Side-chain edits in a minibinder against ribosomal-protein-alanine N-acetyltransferase

The target is ribosomal-protein-alanine N-acetyltransferase from Chitinophaga.

Target sequence: MNKLPDIFPQLTTDRLLLEPVTMDMLEDIFFLFTDPHVVRFYHVMPFSTMGKAMELIRHFHKAFREKEGIRWAMILKGSRQVIGTIGLHQFNASNRAAFSFDISSNWWKKGFLTEAMHAVLHYAYQELQLHRIQAEVVNLKSDVTAILDLFGFVKEGQLRDWQRHNDVYGDMHVYALLKNEYRGL

Starting binder sequence: MGDETKEVLFKYKGNDYKAFIFPNEITGEGYIAAIFRLDKKDPFKRYKAVAETAAENITMDLIKEAID

Predicted structure:
């Protein structure tokens, strides 16, 4: 069983602060989730309004309060700019969770996602004692699979016609990393 | 920002504020104001969320009432 704490666990990397996504960040979240060039596992998010960004922030708060998920804002130390989000969700009794992220294309391929993943995976395996973390990838770009490979995620399967996007069906690819496969980097 | 979002900057009781006013997507009627105060002690001069309010029409009186 996951043991998400009552106090949100802030994390720190060389260049990033990983803090709760809060309403202070409403404008940042709006721009991040409406940007068609954001790098993520799924195709472009369906919302483009400030109201829906507010609902997403409330969803992250509710999920953490109810111990169902945790979402960090990825914040640059020097400027306090929010460049993405990263988190875990779908916790269950078998000590597994799903992993996801969103990162601005302006900050992609500069090592920031790798830094954040190191911190989050370390926290998940060492502090939360998770056994399995999975990634569910519909937007299957080579750059996304390369970072999963870097961390030792293993492709386990493919769910055909999982997502309908713009009248086109796409497959969902399941990757997973087990606790004994994570090397702590 | 979104197509229908209005940004308002104002001073009130010695503080600097920013409000975003946008359609209420939850109810489908009226507007929401999300209200932020400049944190004077923050070296990065960030705005902090301090209040929100909803109404058919958002006025400055409603915004100030929500702050109080």
């Amino acid at each position: 069983m996951n043991k998400l704490p009552d106090i949100f666990p802030q994390l720190t990397t060389d260049r990033l602060l990983l803090e709760p996504v809060t309403m202070d960040m409403l404008e940042d979240i709006f721009f991040l989730f409406t940007d068609p060039h954001v790098v993520r596992f799924y195709h472009v998010m369906p919302f483009s309004t400030m109201g829906k960004a507010m609902e997403l922030i409330r969803h992250f708060h509710k999920a953490f309060r109810e111990k169902e998920g945790i979402r960090w804002a990825m914040i640059l130390k020097g400027s306090r700019q929010v460049i993405g989000t990263i988190g875990l969700h779908q916790f269950n009794a078998s000590n597994r969770a799903a992993f996801s992220f969103d990162i601005s294309s302006n900050w992609w391929k500069k090592g920031f996602l790798t830094e954040a993943m190191h911190a989050v995976l370390h926290y998940a395996y060492q502090e939360l004692q998770l056994h399995r973390i999975q990634a569910e990838v519909v937007n299957l770009k080579s750059d996304v699979t390369a970072i999963l490979d870097l961390f030792g995620f293993v492709k386990e399967g493919q769910l055909r016609d999982w997502q309908r996007h713009n009248d086109v069906y796409g497959d969902m690819h399941v990757y997973a990393l087990l606790k004994n496969e994570y090397r702590g980097l | 920002m979104g197509d229908e979002t209005k940004e308002v900057l104002f001073k009130y009781k010695g503080n600097d504020y920013k409000a975003f006013i946008f359609p209420n997507e939850i109810t489908g009627e009226g507007y929401i104001a999300a209200i932020f105060r400049l944190d004077k002690k923050d070296p990065f001069k960030r705005y902090k969320a301090v209040a929100e309010t909803a109404a058919e029409n958002i006025t400055m009186d409603l915004i100030k009432e929500a702050i109080d």

All structures and binding outcomes here are computed, not measured.

1. K18Q+F20Y comes out far behind the starting design, our initial reference, in the prediction. Both positions are on the binder's second strand, where K18 forms a salt bridge with target E27 and F20 rests against target E27 and M50. Glutamine gives up the positive charge, and tyrosine adds a hydroxyl that may be hard to accommodate beside a methionine. The mutant cannot be placed reliably on the target, and either edit could be responsible, so neither is kept.

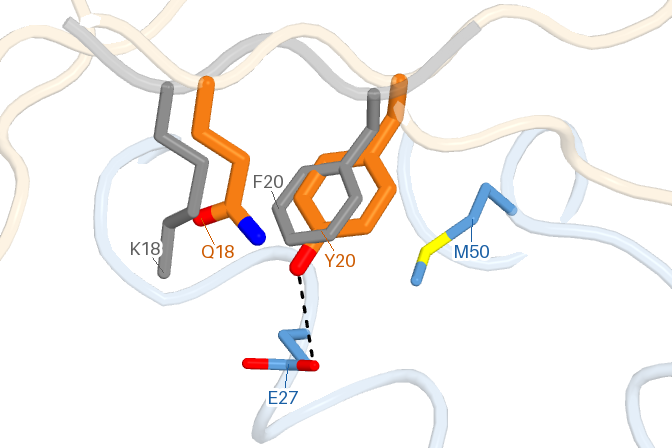
K18Q+F20Y near target E27 and M50, with old side chains in gray, new ones in orange and target residues in blue. Only one of the repeated predictions is pictured each time, with dashes for its possible hydrogen bonds; the text goes by what most predictions agree on, which may be fewer bonds.

2. A34K also falls behind in the prediction and is dropped. The alanine, on the binder's third strand, only grazes target L26 and M54. Lysine reaches far enough to lie against target M23 and L26, but it also brings a positive charge near target R58. That repulsion, or the cost of putting a charge among nonpolar residues, probably outweighs the added contact.

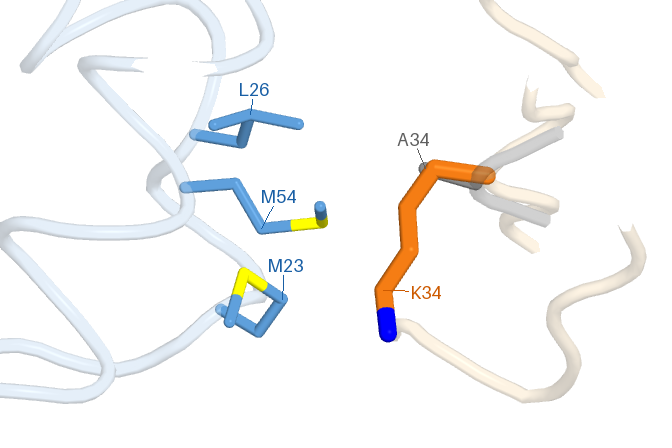
A34K with target M23, L26 and M54.

3. With A49S, the prediction is about level and the reference stays. On the binder's fourth strand, alanine and serine both touch target M23 and make a backbone hydrogen bond to target D24. A backbone bond needs no particular side chain, and the new hydroxyl appears to add nothing useful.

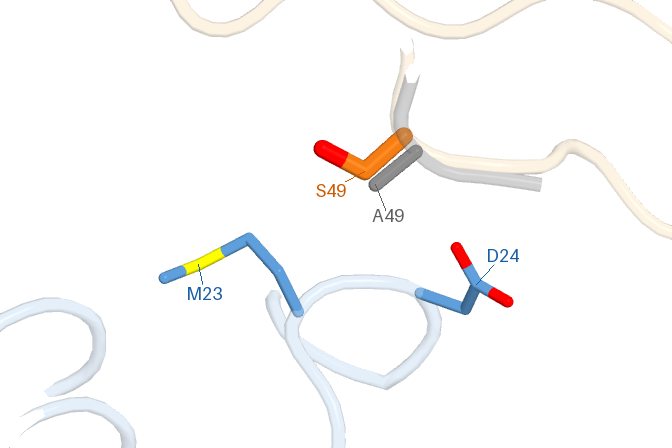
A49S beside target M23 and D24.

4. K18R+A49S+E52K lands far behind in the prediction and is discarded. The mutant has no dependable bound arrangement, so the explanation has to come from the old contacts. Binder E52, on the fourth strand, lies against target M54 and pairs with target R58, and lysine would turn that attraction into repulsion. This makes E52K the leading suspect, since A49S is neutral alone and K18R retains the charge facing target E27, although arginine's different shape could also matter.

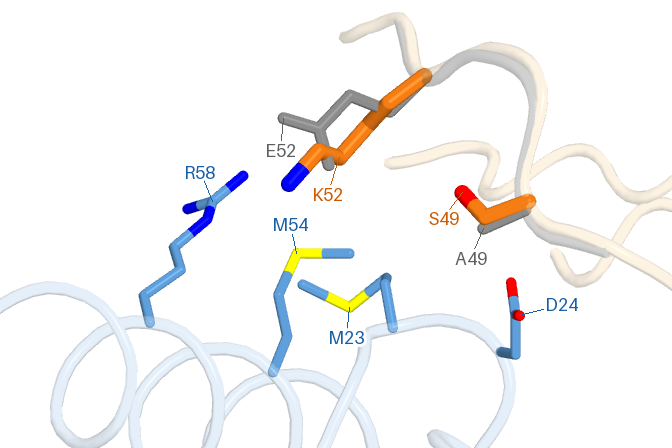
E52K and A49S, overlaid on the reference pose, with target M23, D24, M54 and R58.

5. The prediction puts F22H+R46D far behind the reference, and neither edit is kept. Binder F22, on the second strand, covers target M50, G51 and M54, a nonpolar patch that should suit the smaller, more polar histidine less well. Binder R46 sits in a loop against target R80, so aspartate might seem an attractive way to replace like charges with opposite ones. Yet no convincing complex emerges, and the effects of the two edits cannot be separated.

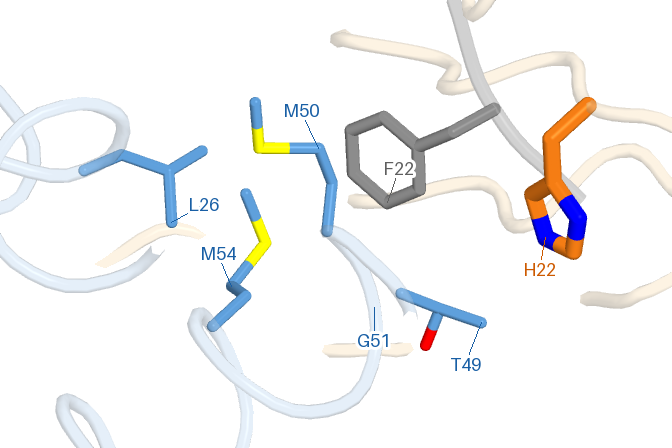
F22H among target L26, T49, M50, G51 and M54.

6. M1V+F20R+A49K trails by a wide margin in the prediction and is set aside. In the reference, the binder's N-terminal M1 touches target F30 and M50, its F20 meets target E27 and M50, and its A49 meets target M23. The edits shorten the first side chain and put charges beside both target methionines. Arginine could in principle pair with target E27, but the mutant's placement is too uncertain to tell. A poorer match to the nonpolar surface is a plausible shared cause.

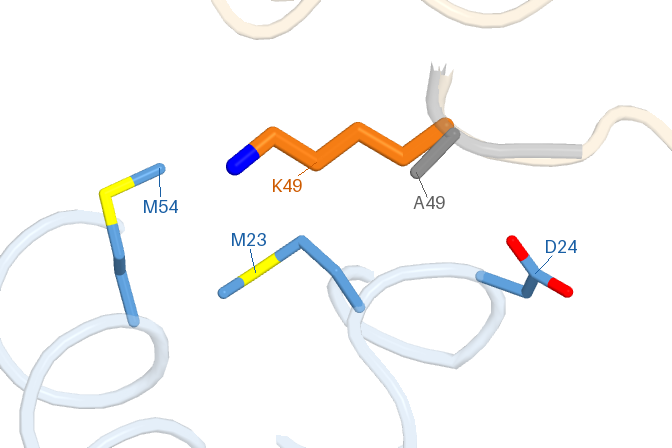
A49K, superimposed on the reference pose, near target M23, D24 and M54.

7. F20H+E25R+E52Y comes out far behind in the prediction, leaving the reference unchanged. Histidine makes the binder's contact with target M50 more polar, arginine reverses the charge of a loop residue touching target T49, and tyrosine cannot maintain the salt bridge to target R58. There is no trustworthy pose from which to read new contacts. Both mutants that replace binder E52 fare badly, which suggests that its charge matters without proving it.

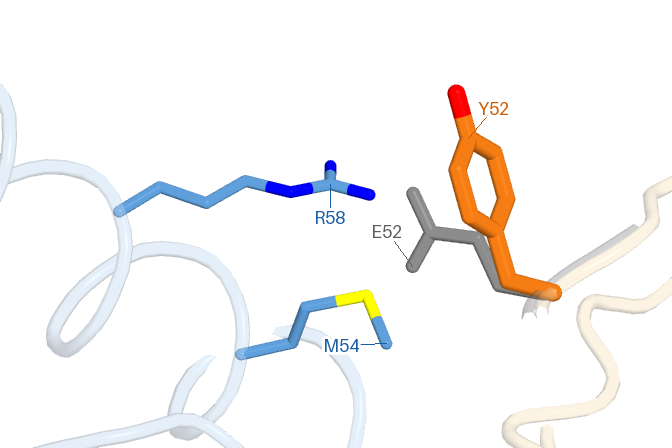
E52Y, laid onto the reference pose, with target M54 and R58.

8. F22L+R46K ends up behind in the prediction and is not carried forward. Binder L22 still reaches target M50 and M54 but loses target G51, perhaps because a branched side chain covers the backbone exposed at a glycine less well than a flat ring does. Binder K46 stays against target R80 and adds a hydrogen bond to its backbone, while binder E25 loses its contact with target T49. The reduced coverage could explain the result, but neither edit is tested alone.

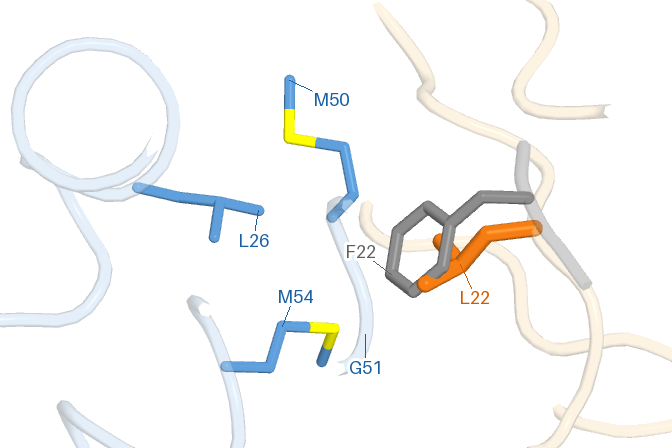
F22L with target L26, M50, G51 and M54.

9. R46Y, on its own, drops far behind in the prediction, so the arginine stays. Binder R46 lies against target R80 despite their matching charges, and with tyrosine the binder no longer settles into a reliable position. Arginines can stack through their flat guanidinium groups, and R46 might also support its own loop, though the contacts do not establish either explanation. Nearby like charges are evidently not reason enough to replace a residue.

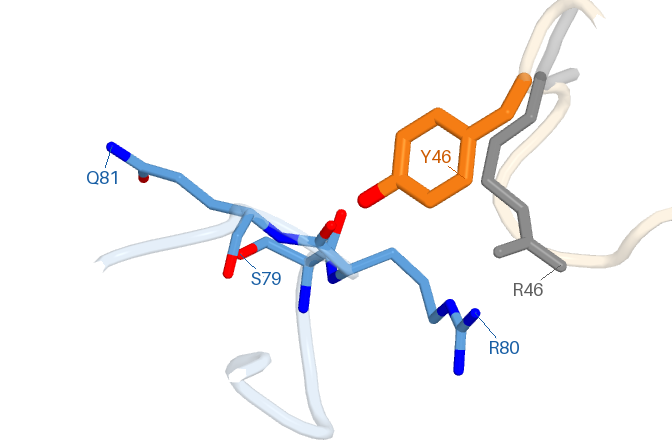
R46Y, overlaid on the reference pose, beside target S79, R80 and Q81.

10. A49I roughly ties with the reference in the prediction and is not adopted. Isoleucine preserves the contact with target M23 and the backbone hydrogen bond to target D24. Elsewhere, binder D3 gains a backbone-to-backbone hydrogen bond with target S48. Binder position 49 seems to have room for a larger nonpolar side chain, but this one brings no net benefit.

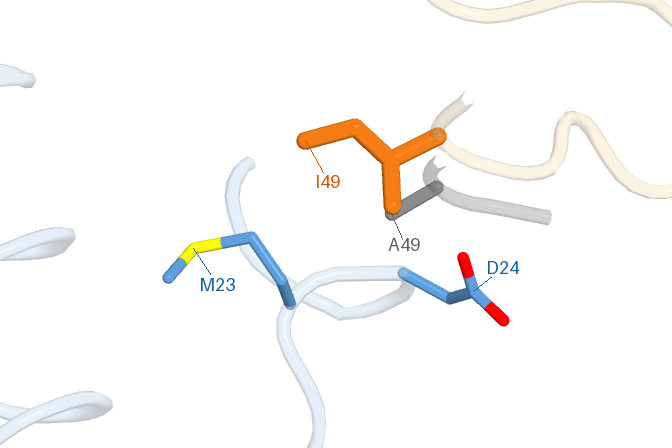
A49I next to target M23 and D24.

11. A49Y comes out ahead in the prediction and becomes the reference. Tyrosine has the same partners as alanine, touching target M23 and bonding through the backbone to target D24. Its ring may fit against methionine better than alanine, serine or isoleucine does, since aromatic rings often interact favorably with sulfur. The contacts alone do not explain the gain, and the only new one places binder E25 near the like charge of target E55.

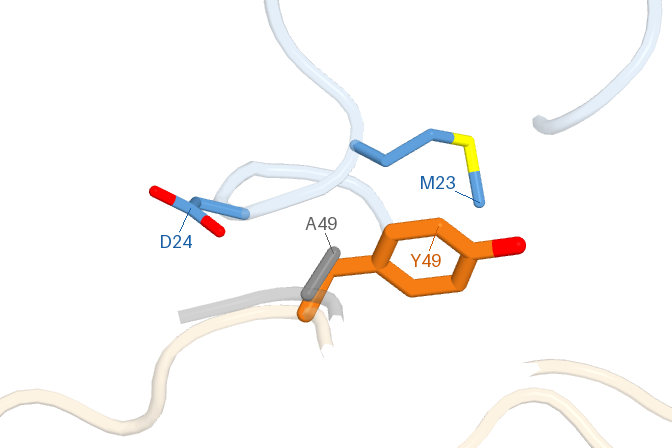
A49Y alongside target M23 and D24.

12. F20L+I26R moves ahead of the A49Y reference in the prediction, and both edits are carried forward. Binder I26, in a loop, only brushes target E55 and R58 in that reference. Arginine lies along target E55 and forms a salt bridge with it, though it also approaches the positive target R58. Binder L20 keeps target E27 but loses M50 in this model. Meanwhile, binder F22 picks up target L26, and the like-charge encounter between binder E25 and target E55 disappears. Better charge pairing is a reasonable explanation, but the leucine may contribute too.

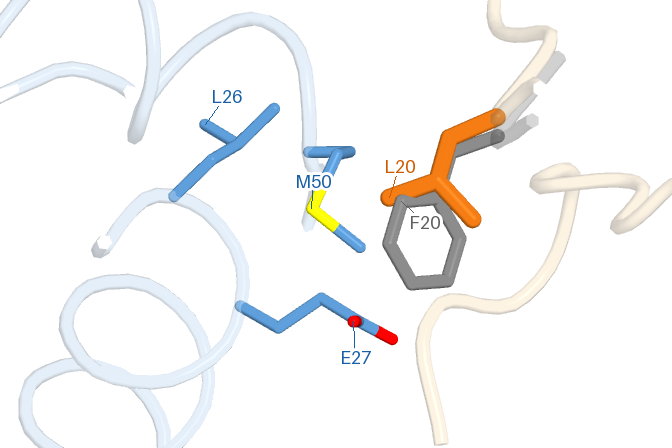
F20L near target L26, E27 and M50.

13. E7M leaves the prediction essentially unchanged, and the reference stands. Binder E7, on the first strand, is close to the similarly negative target E27. Methionine removes that charge but finds no consistent partner on the target, while binder D3 gains a contact with target T49. The repulsion is probably mild, as it often is when side chains can turn toward water.

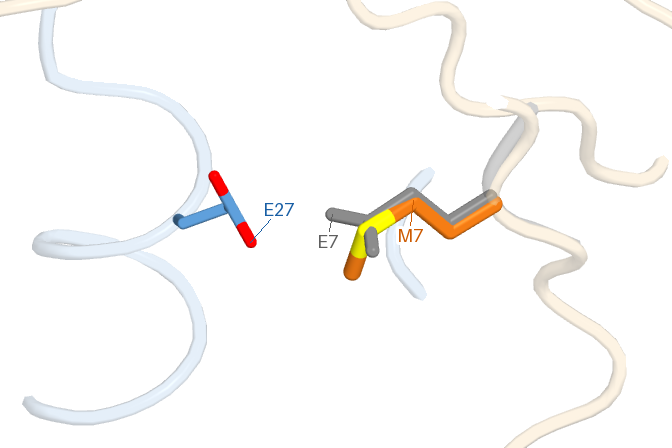
E7M and target E27.

14. For L20V+F36L, the prediction falls far behind the reference, and both edits are dropped. Binder V20 keeps target E27 and reaches M50 as well. On the third strand, binder F36 sits firmly against target D24 and L26, whereas leucine only skims target M23 and D24. Binder E25 also shifts its packing from target G51 to T49. Losing the aromatic ring looks like the more damaging change, although a cost from valine cannot be excluded.

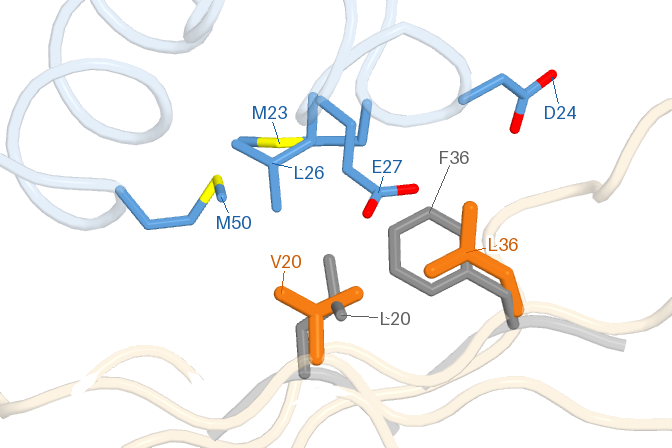
L20V+F36L with target M23, D24, L26, E27 and M50.

15. M1S+K18E+E25K finishes far behind in the prediction and is discarded. Binder M1 has only a glancing contact with target F30 in the reference, so serine seems to give up little. K18E, however, sets a negative charge opposite target E27 in place of a salt bridge. E25K reverses the charge of a residue that hydrogen-bonds to target T49 and lies against target G51, K52 and E55. The mutant has no well-defined binding mode, and either reversal could account for that.

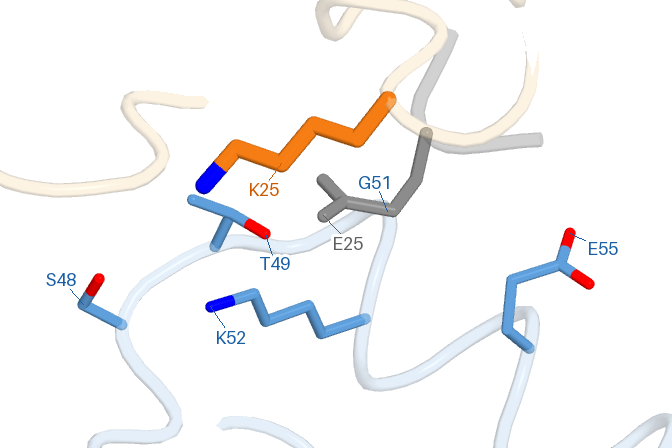
E25K, superimposed on the reference pose, among target S48, T49, G51, K52 and E55.

16. M1F+G2K+E7M pulls ahead in the prediction, and all three edits are kept. Where methionine only grazes target F30, binder F1 nestles against target E27, F30, F31 and M50. Next to it, binder G2 has no steady partner, and its lysine replacement lightly touches target F30, T34 and P36. Binder M7 skims target E27 without the former charge conflict. Binder D3 also gains contact with target T49 and a hydrogen bond to the backbone of target M50. An aromatic ring filling a largely nonpolar patch is the likeliest explanation, given that E7M alone is neutral, but M1F is not isolated and the edits may cooperate.

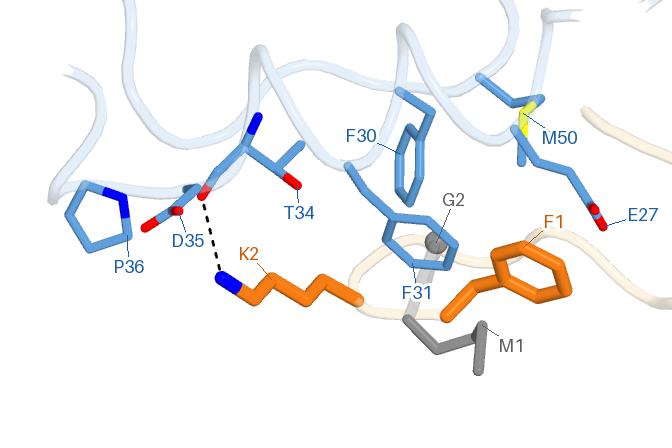
M1F and G2K with target E27, F30, F31, T34, D35, P36 and M50.

The best design overall is M1F+G2K+E7M+F20L+I26R+A49Y, which comes out far ahead of the start in the prediction and has a confidently modelled interface.

Final binder sequence: FKDETKMVLFKYKGNDYKALIFPNERTGEGYIAAIFRLDKKDPFKRYKYVAETAAENITMDLIKEAID

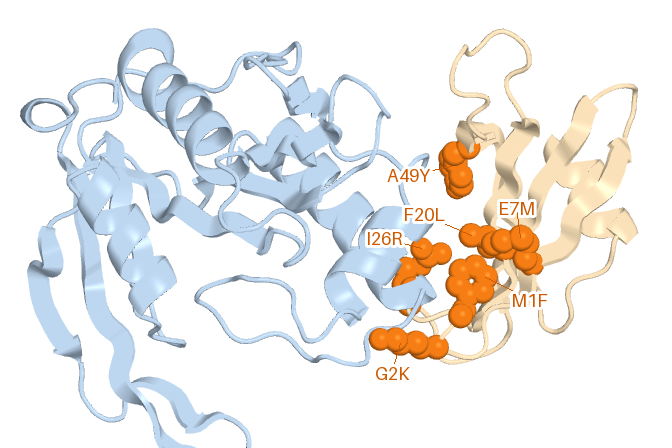
The final complex, with the target in pale blue, the binder in pale orange and side chains that differ from the start as orange spheres.

Against this target, the predictions favor nonpolar, often aromatic, side chains over its methionines and their neighbors. Binder F22 covers target L26, M50, G51 and M54, supported by binder T5, L20, I32 and F36, with L20 touching target M50 again in the final model. Binder F1 extends the interface to target F30 and F31, and binder F44 rests on the target loop from G78 to R80. At binder position 49, against target M23, tyrosine is the only edit shown to help by itself.

Around that surface, the predictions favor complementary charges: positive at binder 18 for target E27, positive at binder 26 for target E55, and negative at binder 52 for target R58. They also favor keeping binder E25 as a hydrogen-bond partner for target T49, and binder R46 against target R80. The clearest edits to avoid are A34K and R46Y, each tested alone. On the less certain evidence of combined edits, the predictions also disfavor reversing the charges of binder K18, E25 or E52, making binder positions 20 or 22 more polar, and trading the rings of binder F22 or F36 for leucine.